Replacements in a minibinder against a Virgibacillus DinB superfamily protein

The starting design was a minibinder of three helices and a tail, set against a DinB superfamily protein from Virgibacillus.

Target sequence: MRKLTCKYKIINHQKNMIQWGNSLGKIPHPIWFQPIEDGKWSVAEIISHFIPWDKFVINAAVLTNAVLCPPPDRELMNKIVAIKGRKHEQSITIKHFLNGRERMFSMLEAMKMHHFEKGFSIGGSKLTICTYLDGLVSHDLHHKAQINGYINRTYNLNLTTDRWQAMVE

Starting binder: SRAEIVRIAIVNLLLFEQIALEQVDEANEEDVRRVRARFAEAKEEILRTGGAAFLEAVRRGPFSYADDDERR

Predicted structure:
């Protein structure tokens, strides 16, 4: 059994996210914009909030030579992009999401293996690109599961789970 | 060092502010002012505290998904 390195794990994850993202256009427009529960975001808002965060990851990795640190005001950014997700066309939001993930995939493929394992220390704490991007993987999988679960619940009346899973995998 | 912590925190803040401004309708002057004011406050906090909150965020990890799916 081949041992997976951090780089290949994360690159394979990004390929899966892009493939999943390419299927999001099949979600009917009313379901795309409907909150997944009362008081919760819609799929539109969830996908939209990835877009600026992915830009931050890309820019931080390029400009600061892989110093990938948390942004200072997560709530403000999320409010702004949720509003944007409610206003934009579904196809535009999907296109922007996919564009950002394709750029991230290209950046990650171009990075040498030793850069993935490169650590930096700040204030006695150490963070590698690998550990930072494991957090992104977890965040991605959380929202993917959230969206897929909502779609499956909503389509139980009209679509089989197997058809949807095959379509979004 | 403290100066290194502050420098890195400010670079990250400036990157995030630029991305936030790209999300706001530029014709909405109130929203632009709100974003710039919030980031100015964050900058002053970093300078005043030597980046302590930023350092705690680094230790805690870069991503959280708790309650980031709720409308407010």
């Amino acid at each position: 059994m081949r041992k997976l390195t951090c780089k290949y794990k994360i690159i394979n994850h990004q390929k899966n996210m892009i493939q999943w993202g390419n299927s999001l256009g099949k979600i009917p427009h009313p379901i795309w914009f409907q909150p997944i529960e009362d008081g919760k975001w819609s799929v539109a808002e969830i996908i939209s909030h990835f877009i600026p965060w992915d830009k931050f990851v890309i820019n931080a990795a390029v400009l600061t030579n892989a110093v990938l640190c948390p942004p200072p005001d997560r709530e403000l950014m999320n409010k702004i992009v949720a509003i944007k997700g409610r206003k934009h066309e579904q196809s535009i939001t999907i296109k922007h999401f996919l564009n950002g993930r394709e750029r991230m995939f290209s950046m990650l493929e171009a990075m040498k293996m030793h850069h993935f394992e490169k650590g930096f220390s700040i204030g006695g704490s150490k963070l590698t690109i690998c550990t930072y991007l494991d957090g992104l993987v977890s965040h991605d999988l959380h929202h993917k599961a959230q969206i897929n679960g909502y779609i499956n619940r909503t389509y139980n009346l009209n679509l089989t789970t197997d058809r949807w899973q095959a379509m979004v995998e | 060092s403290r100066a290194e912590i502050v420098r890195i925190a400010i670079v990250n803040l400036l990157l995030f502010e630029q991305i936030a401004l790209e999300q706001v309708d530029e014709a909405n002057e109130e929203d632009v002012r709100r974003v710039r004011a919030r980031f100015a406050e964050a900058k002053e906090e970093i300078l005043r505290t030597g980046g302590a909150a930023f350092l705690e965020a680094v230790r805690r990890g870069p991503f959280s998904y708790a309650d980031d799916d709720e409308r407010r």

The binder's first helix laid Leu15, Phe16 and Ile19 on a largely hydrophobic target patch that included Trp53, Phe56 and Met77. Its acidic tail reached the target's Lys40, Trp41 and a histidine cluster. All structures and effects here came from computation, and none from experiment.

Round 1 tried Glu22Asp/Tyr65Phe/Arg72Gln, which seemed to leave predicted affinity where it was. The shorter Asp22 lost the salt bridge to target Lys55, and Gln72 lost the one to target Glu75. Phe65 stayed on target His139 and exchanged His142 for Trp53 and Arg74, possibly compensating. The starting design remained the current lead.

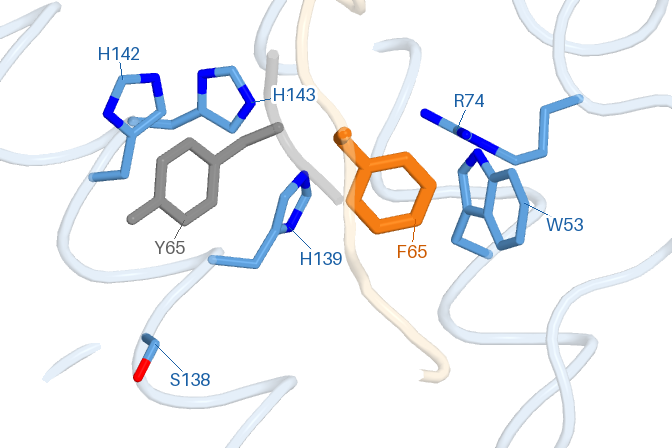
Tyr65Phe near target Trp53, Arg74, His139 and His142, with the old side chain gray, the new one orange and target residues blue. Only one of the repeated predictions is pictured each time, with dashes for its possible hydrogen bonds; the description keeps to bonds found in a majority of the models.

After Asn28Asp/Arg38Leu/Tyr65Pro in round 2, the modelled interface was plausibly as stable as before. Leu38 gave up a salt bridge to target Asp73 but kept Leu76 and added Lys79, so packing may have substituted for charge. Pro65 retained only target His142, and position 28 had no lasting contact either way.

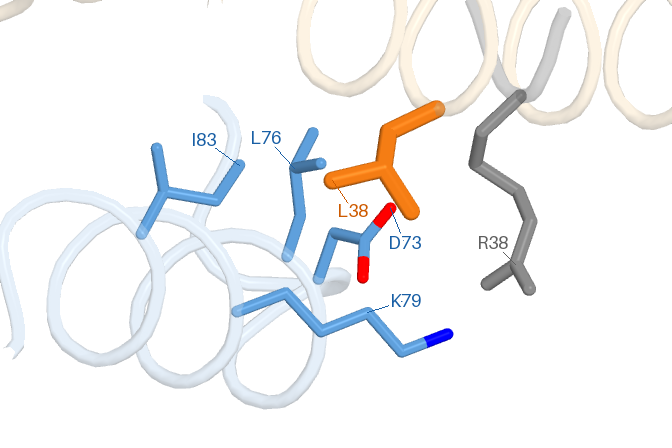
Arg38Leu beside target Asp73, Leu76 and Lys79.

For round 3, my guess from the prediction was that Val11Leu/Glu70Asp left binding unchanged. Neither side chain at 11 engaged the target steadily, and Asp70, though shorter, still paired with target Lys40.

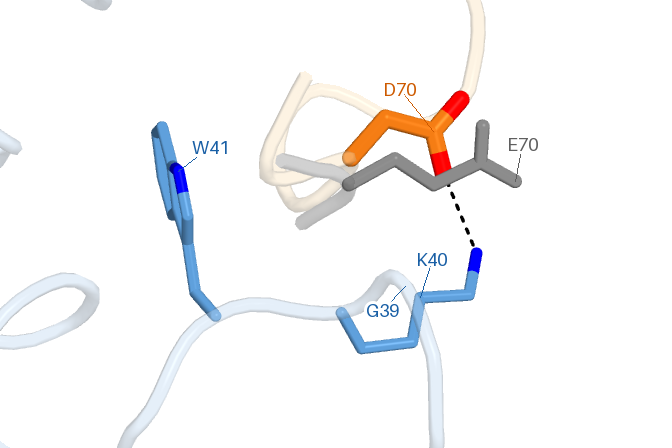
Glu70Asp beside target Gly39, Lys40 and Trp41.

Scoring Ala57Glu/Asp68Met/Arg71Lys in round 4 suggested unchanged binding. Met68 lost aspartate's hydrogen bonds to target His49, His139 and His143 and its salt bridge to Arg74. Lys71 lost arginine's hold on target Trp41 and Glu45. Glu57 picked up target Arg74 and packed against Pro70, perhaps offsetting those losses.

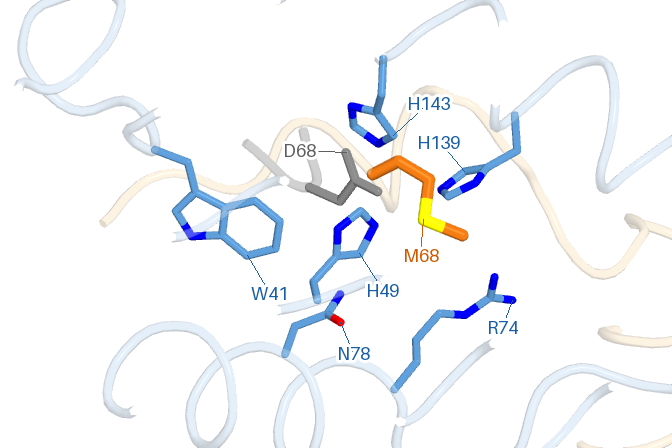
Asp68Met among target His49, Arg74, His139 and His143.

In round 5, Ala20Pro/Arg38Glu/Arg71Glu performed far worse than the current lead in prediction. No reliable binding pose emerged, so any explanation was inference. Proline could have distorted the first helix where Ala20 met target Met77, and the new glutamates put negative charge where arginines had paired with target Asp73 and Glu45.

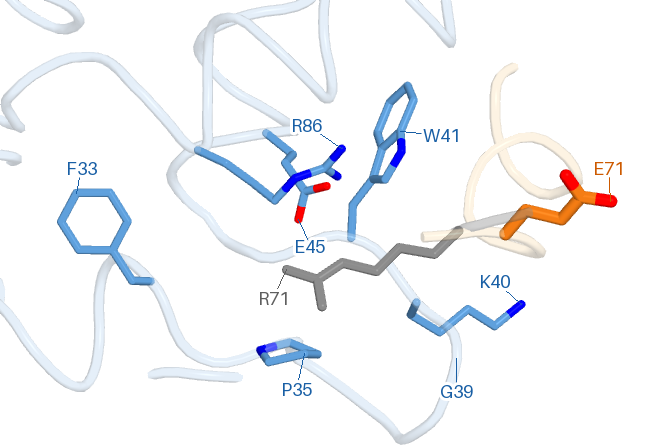
Arg71Glu near target Trp41, Glu45 and Arg86.

What round 6's Ile5Arg/Tyr65Leu did to predicted binding was essentially nothing. Arg5 let go of target Ile122, while Leu65 covered target His139 and His142 as tyrosine had. Position 65 apparently needed no aromatic ring. The starting design was still the current lead.

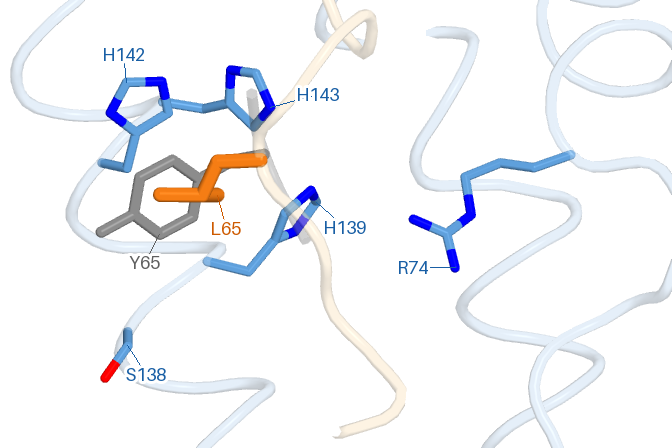
Tyr65Leu against target His139 and His142.

Round 7 brought Phe16Leu/Gln23Asn, which seemed to leave predicted affinity much higher. Leu16 touched the same target residues as phenylalanine: Trp53, Phe56, Pro71 and Met77. Asn23 kept target Pro52 and traded Val81 and a Lys84 hydrogen bond for Ile80. The smaller side chains may have let the helix settle better, since binder Val11, Asn12 and Asp25 gained target Thr64, Cys69 and Lys87, respectively. Neither replacement was tested alone, and both went into the new current lead.

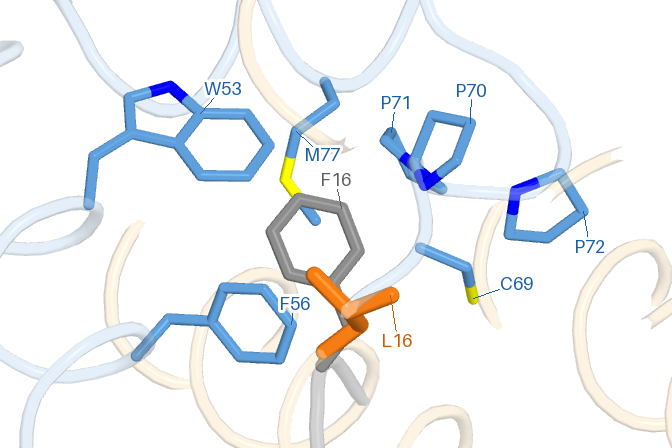
Phe16Leu among target Trp53, Phe56, Pro71 and Met77.

With Leu15Tyr/Ala57Val/Arg60Met in round 8, the modelled interface was plausibly much less stable. Tyr15 kept target Phe56 and hydrogen-bonded to Asn59, but lost Ala60 and Leu63. Binder Asn12 also lost its hydrogen bond to the target's Cys69 backbone. Val57 stayed on target Pro70, which Arg60 had only grazed and Met60 left. I suspected the bulky tyrosine of displacing the helix.

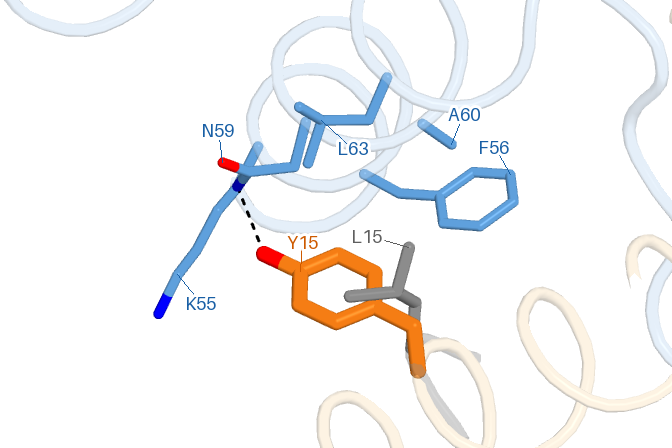
Leu15Tyr against target Phe56, Asn59, Ala60 and Leu63.

My reading of the round 9 prediction was that Leu13Ala/Leu16Arg/Arg71Lys greatly weakened binding. The complex could not be placed with confidence. Arg16 would have pushed a charge into the hydrophobic patch around target Trp53 and Phe56, and Ala13 shortened a side chain that had rested on target Pro72. Arg71Lys, tolerated in round 4, was a less likely cause.

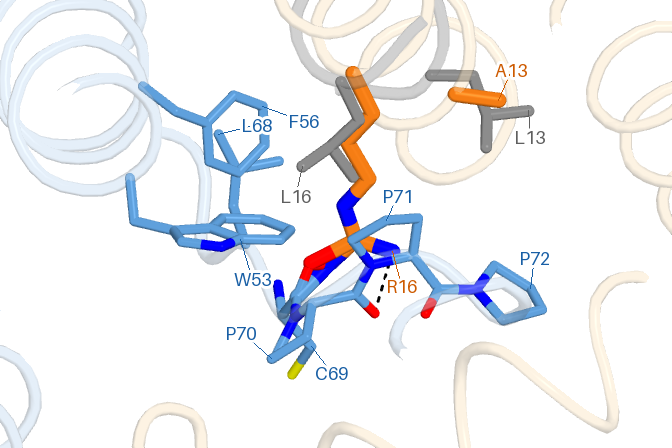
Leu16Arg and Leu13Ala near target Trp53, Phe56, Pro71 and Pro72.

Scoring round 10's Glu26Asp/Arg38Val suggested much poorer binding. Position 26 stayed clear of the target. Val38 touched target Pro72 and Asp73 without arginine's salt bridge, and binder Ile8, Asn12 and Leu15 all lost contacts. Leucine had dropped that bridge harmlessly in round 2, albeit in another background, so valine's short reach or lower helix propensity may have mattered too.

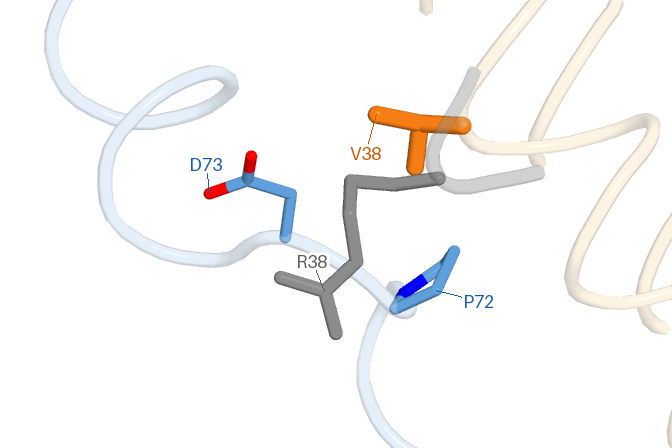
Arg38Val beside target Pro72 and Asp73.

In round 11, Ile8Arg/Asp25Leu was predicted to perform far worse than the current lead. Ile8 had nestled against target Thr64 and Val67, whereas Arg8 merely brushed Thr64 and Phe120. Leu25 forfeited the salt bridge to target Lys87. Either mismatch, charge at a packing site or hydrocarbon at a charged one, could have been responsible.

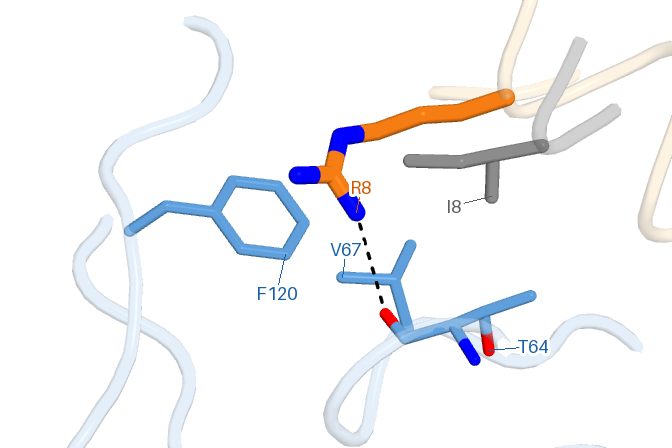
Ile8Arg near target Thr64, Val67 and Phe120.

What Arg34Tyr/Phe39Trp/Asp69Asn did to predicted binding in round 12 was reduce it sharply. Tyr34 kept target Leu76 but lost the salt bridge to Asp73. Asn69 held target Trp41 but lost the Lys40 salt bridge and Gln146 hydrogen bond. Trp39 added target Pro71 to Pro72, apparently too little to make up for the missing polar contacts.

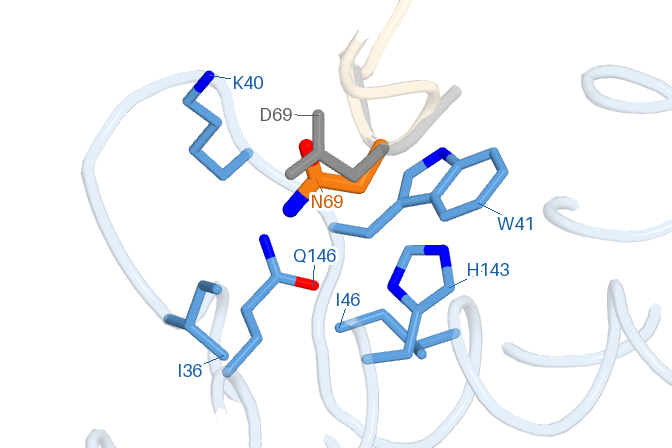
Asp69Asn near target Lys40, Trp41 and Gln146.

Round 13's Glu22Gln/Glu56Asp seemed to leave predicted affinity much lower, with no dependable pose. Glutamine removed the charge that had paired with target Lys55, while Glu56 had made no steady contact. Asp22 had lost that pairing without penalty in round 1, so the contacts did not fully explain this. Negative charge near 22 may have mattered, or Asp56 may have unsettled its helix.

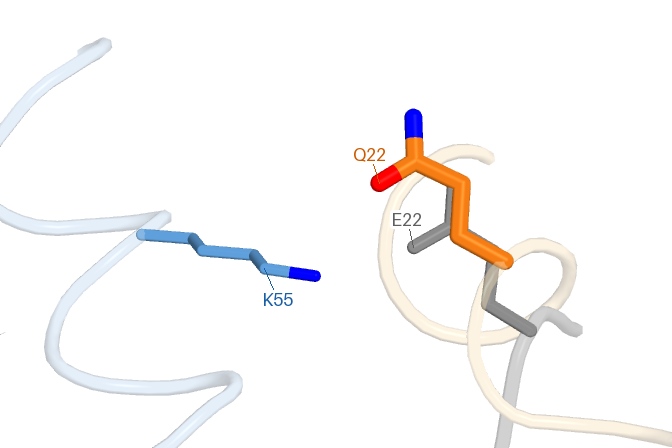
Glu22Gln beside target Lys55.

After Ala20Val/Lys43Arg/Tyr65Pro in round 14, the modelled interface was plausibly much more stable. Val20 kept target Met77 and also reached Trp53, perhaps filling space that alanine had left. Position 43 stayed off the target, and Pro65 touched target His142 in place of His139. Valine was an appealing explanation, but was never tested alone. All three replacements were carried into the new current lead.

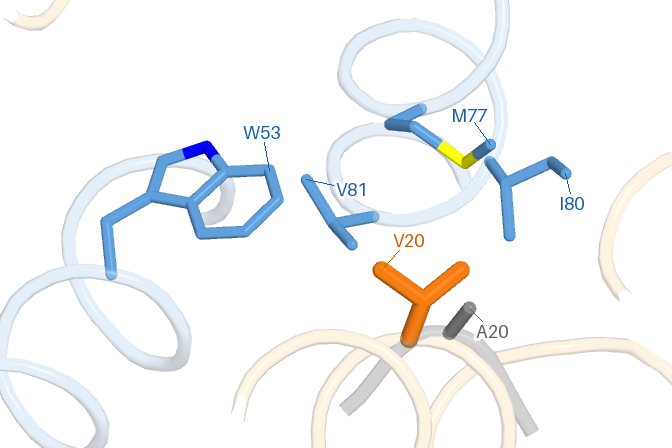
Ala20Val near target Trp53 and Met77.

For round 15, my guess from the model was that Leu55Val/Asp68Asn left binding unchanged. Val55 kept target Ile122 but lost Leu127. Asn68 lost the hydrogen bonds to target His49, His139 and His143, which, as in round 4, cost surprisingly little. The current lead stood.

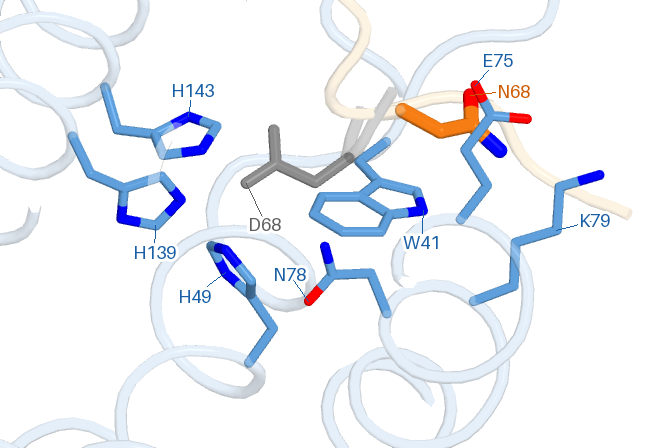
Asp68Asn near target His49, His139 and His143.

Scoring Glu26Asp/Glu70Arg in round 16 suggested unchanged binding. Arg70 replaced the salt bridge to target Lys40 with a like-charge encounter, but kept its backbone hydrogen bond to Trp41. Asp26 again touched nothing steadily, and its tolerance here pointed toward Arg38Val as the trouble in round 10.

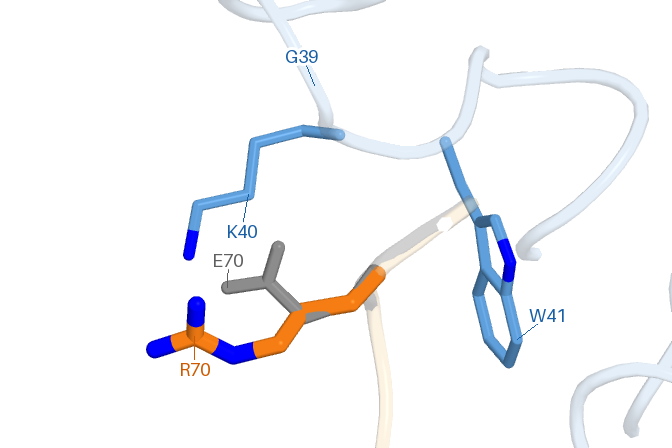
Glu70Arg beside target Lys40 and Trp41.

The best design overall came from round 14 and carried Phe16Leu/Ala20Val/Gln23Asn/Lys43Arg/Tyr65Pro. Its interface was confidently modelled, and its predicted binding was far better than that of the start.

Final binder: SRAEIVRIAIVNLLLLEQIVLENVDEANEEDVRRVRARFAEAREEILRTGGAAFLEAVRRGPFSPADDDERR

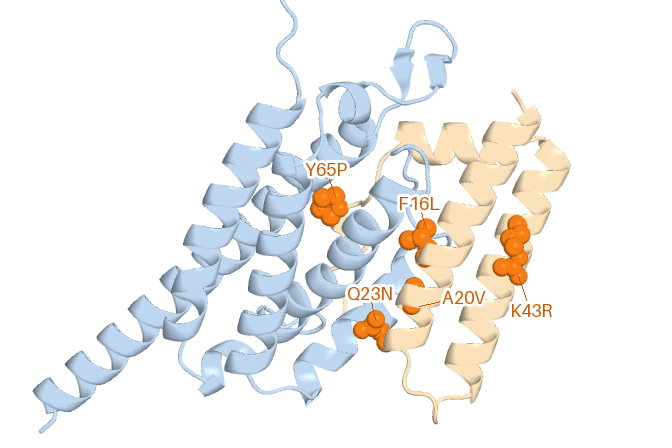
The whole final complex, with the target pale blue, the binder pale orange and side chains that differ from the start as orange spheres.

The predictions favored a first helix with aliphatic side chains: binder Leu15, Leu16, Ile19 and Val20 over target Trp53, Phe56 and Met77, and Ile8 by target Thr64. Around that core they favored binder Asn12 bonding to the target backbone and Asn23 against target Pro52. The preferred designs also paired binder Glu22, Asp25, Arg38 and Asp69 with target Lys55, Lys87, Asp73 and Lys40, respectively. Binder positions 65, 68 and 70 were forgiving, despite their contacts. Changes to avoid, with the caveat that each came alongside others, were arginine at 8 or 16, tyrosine at 15, proline at 20, valine or glutamate at 38, and neutralizing the acids at 22, 25 or 69.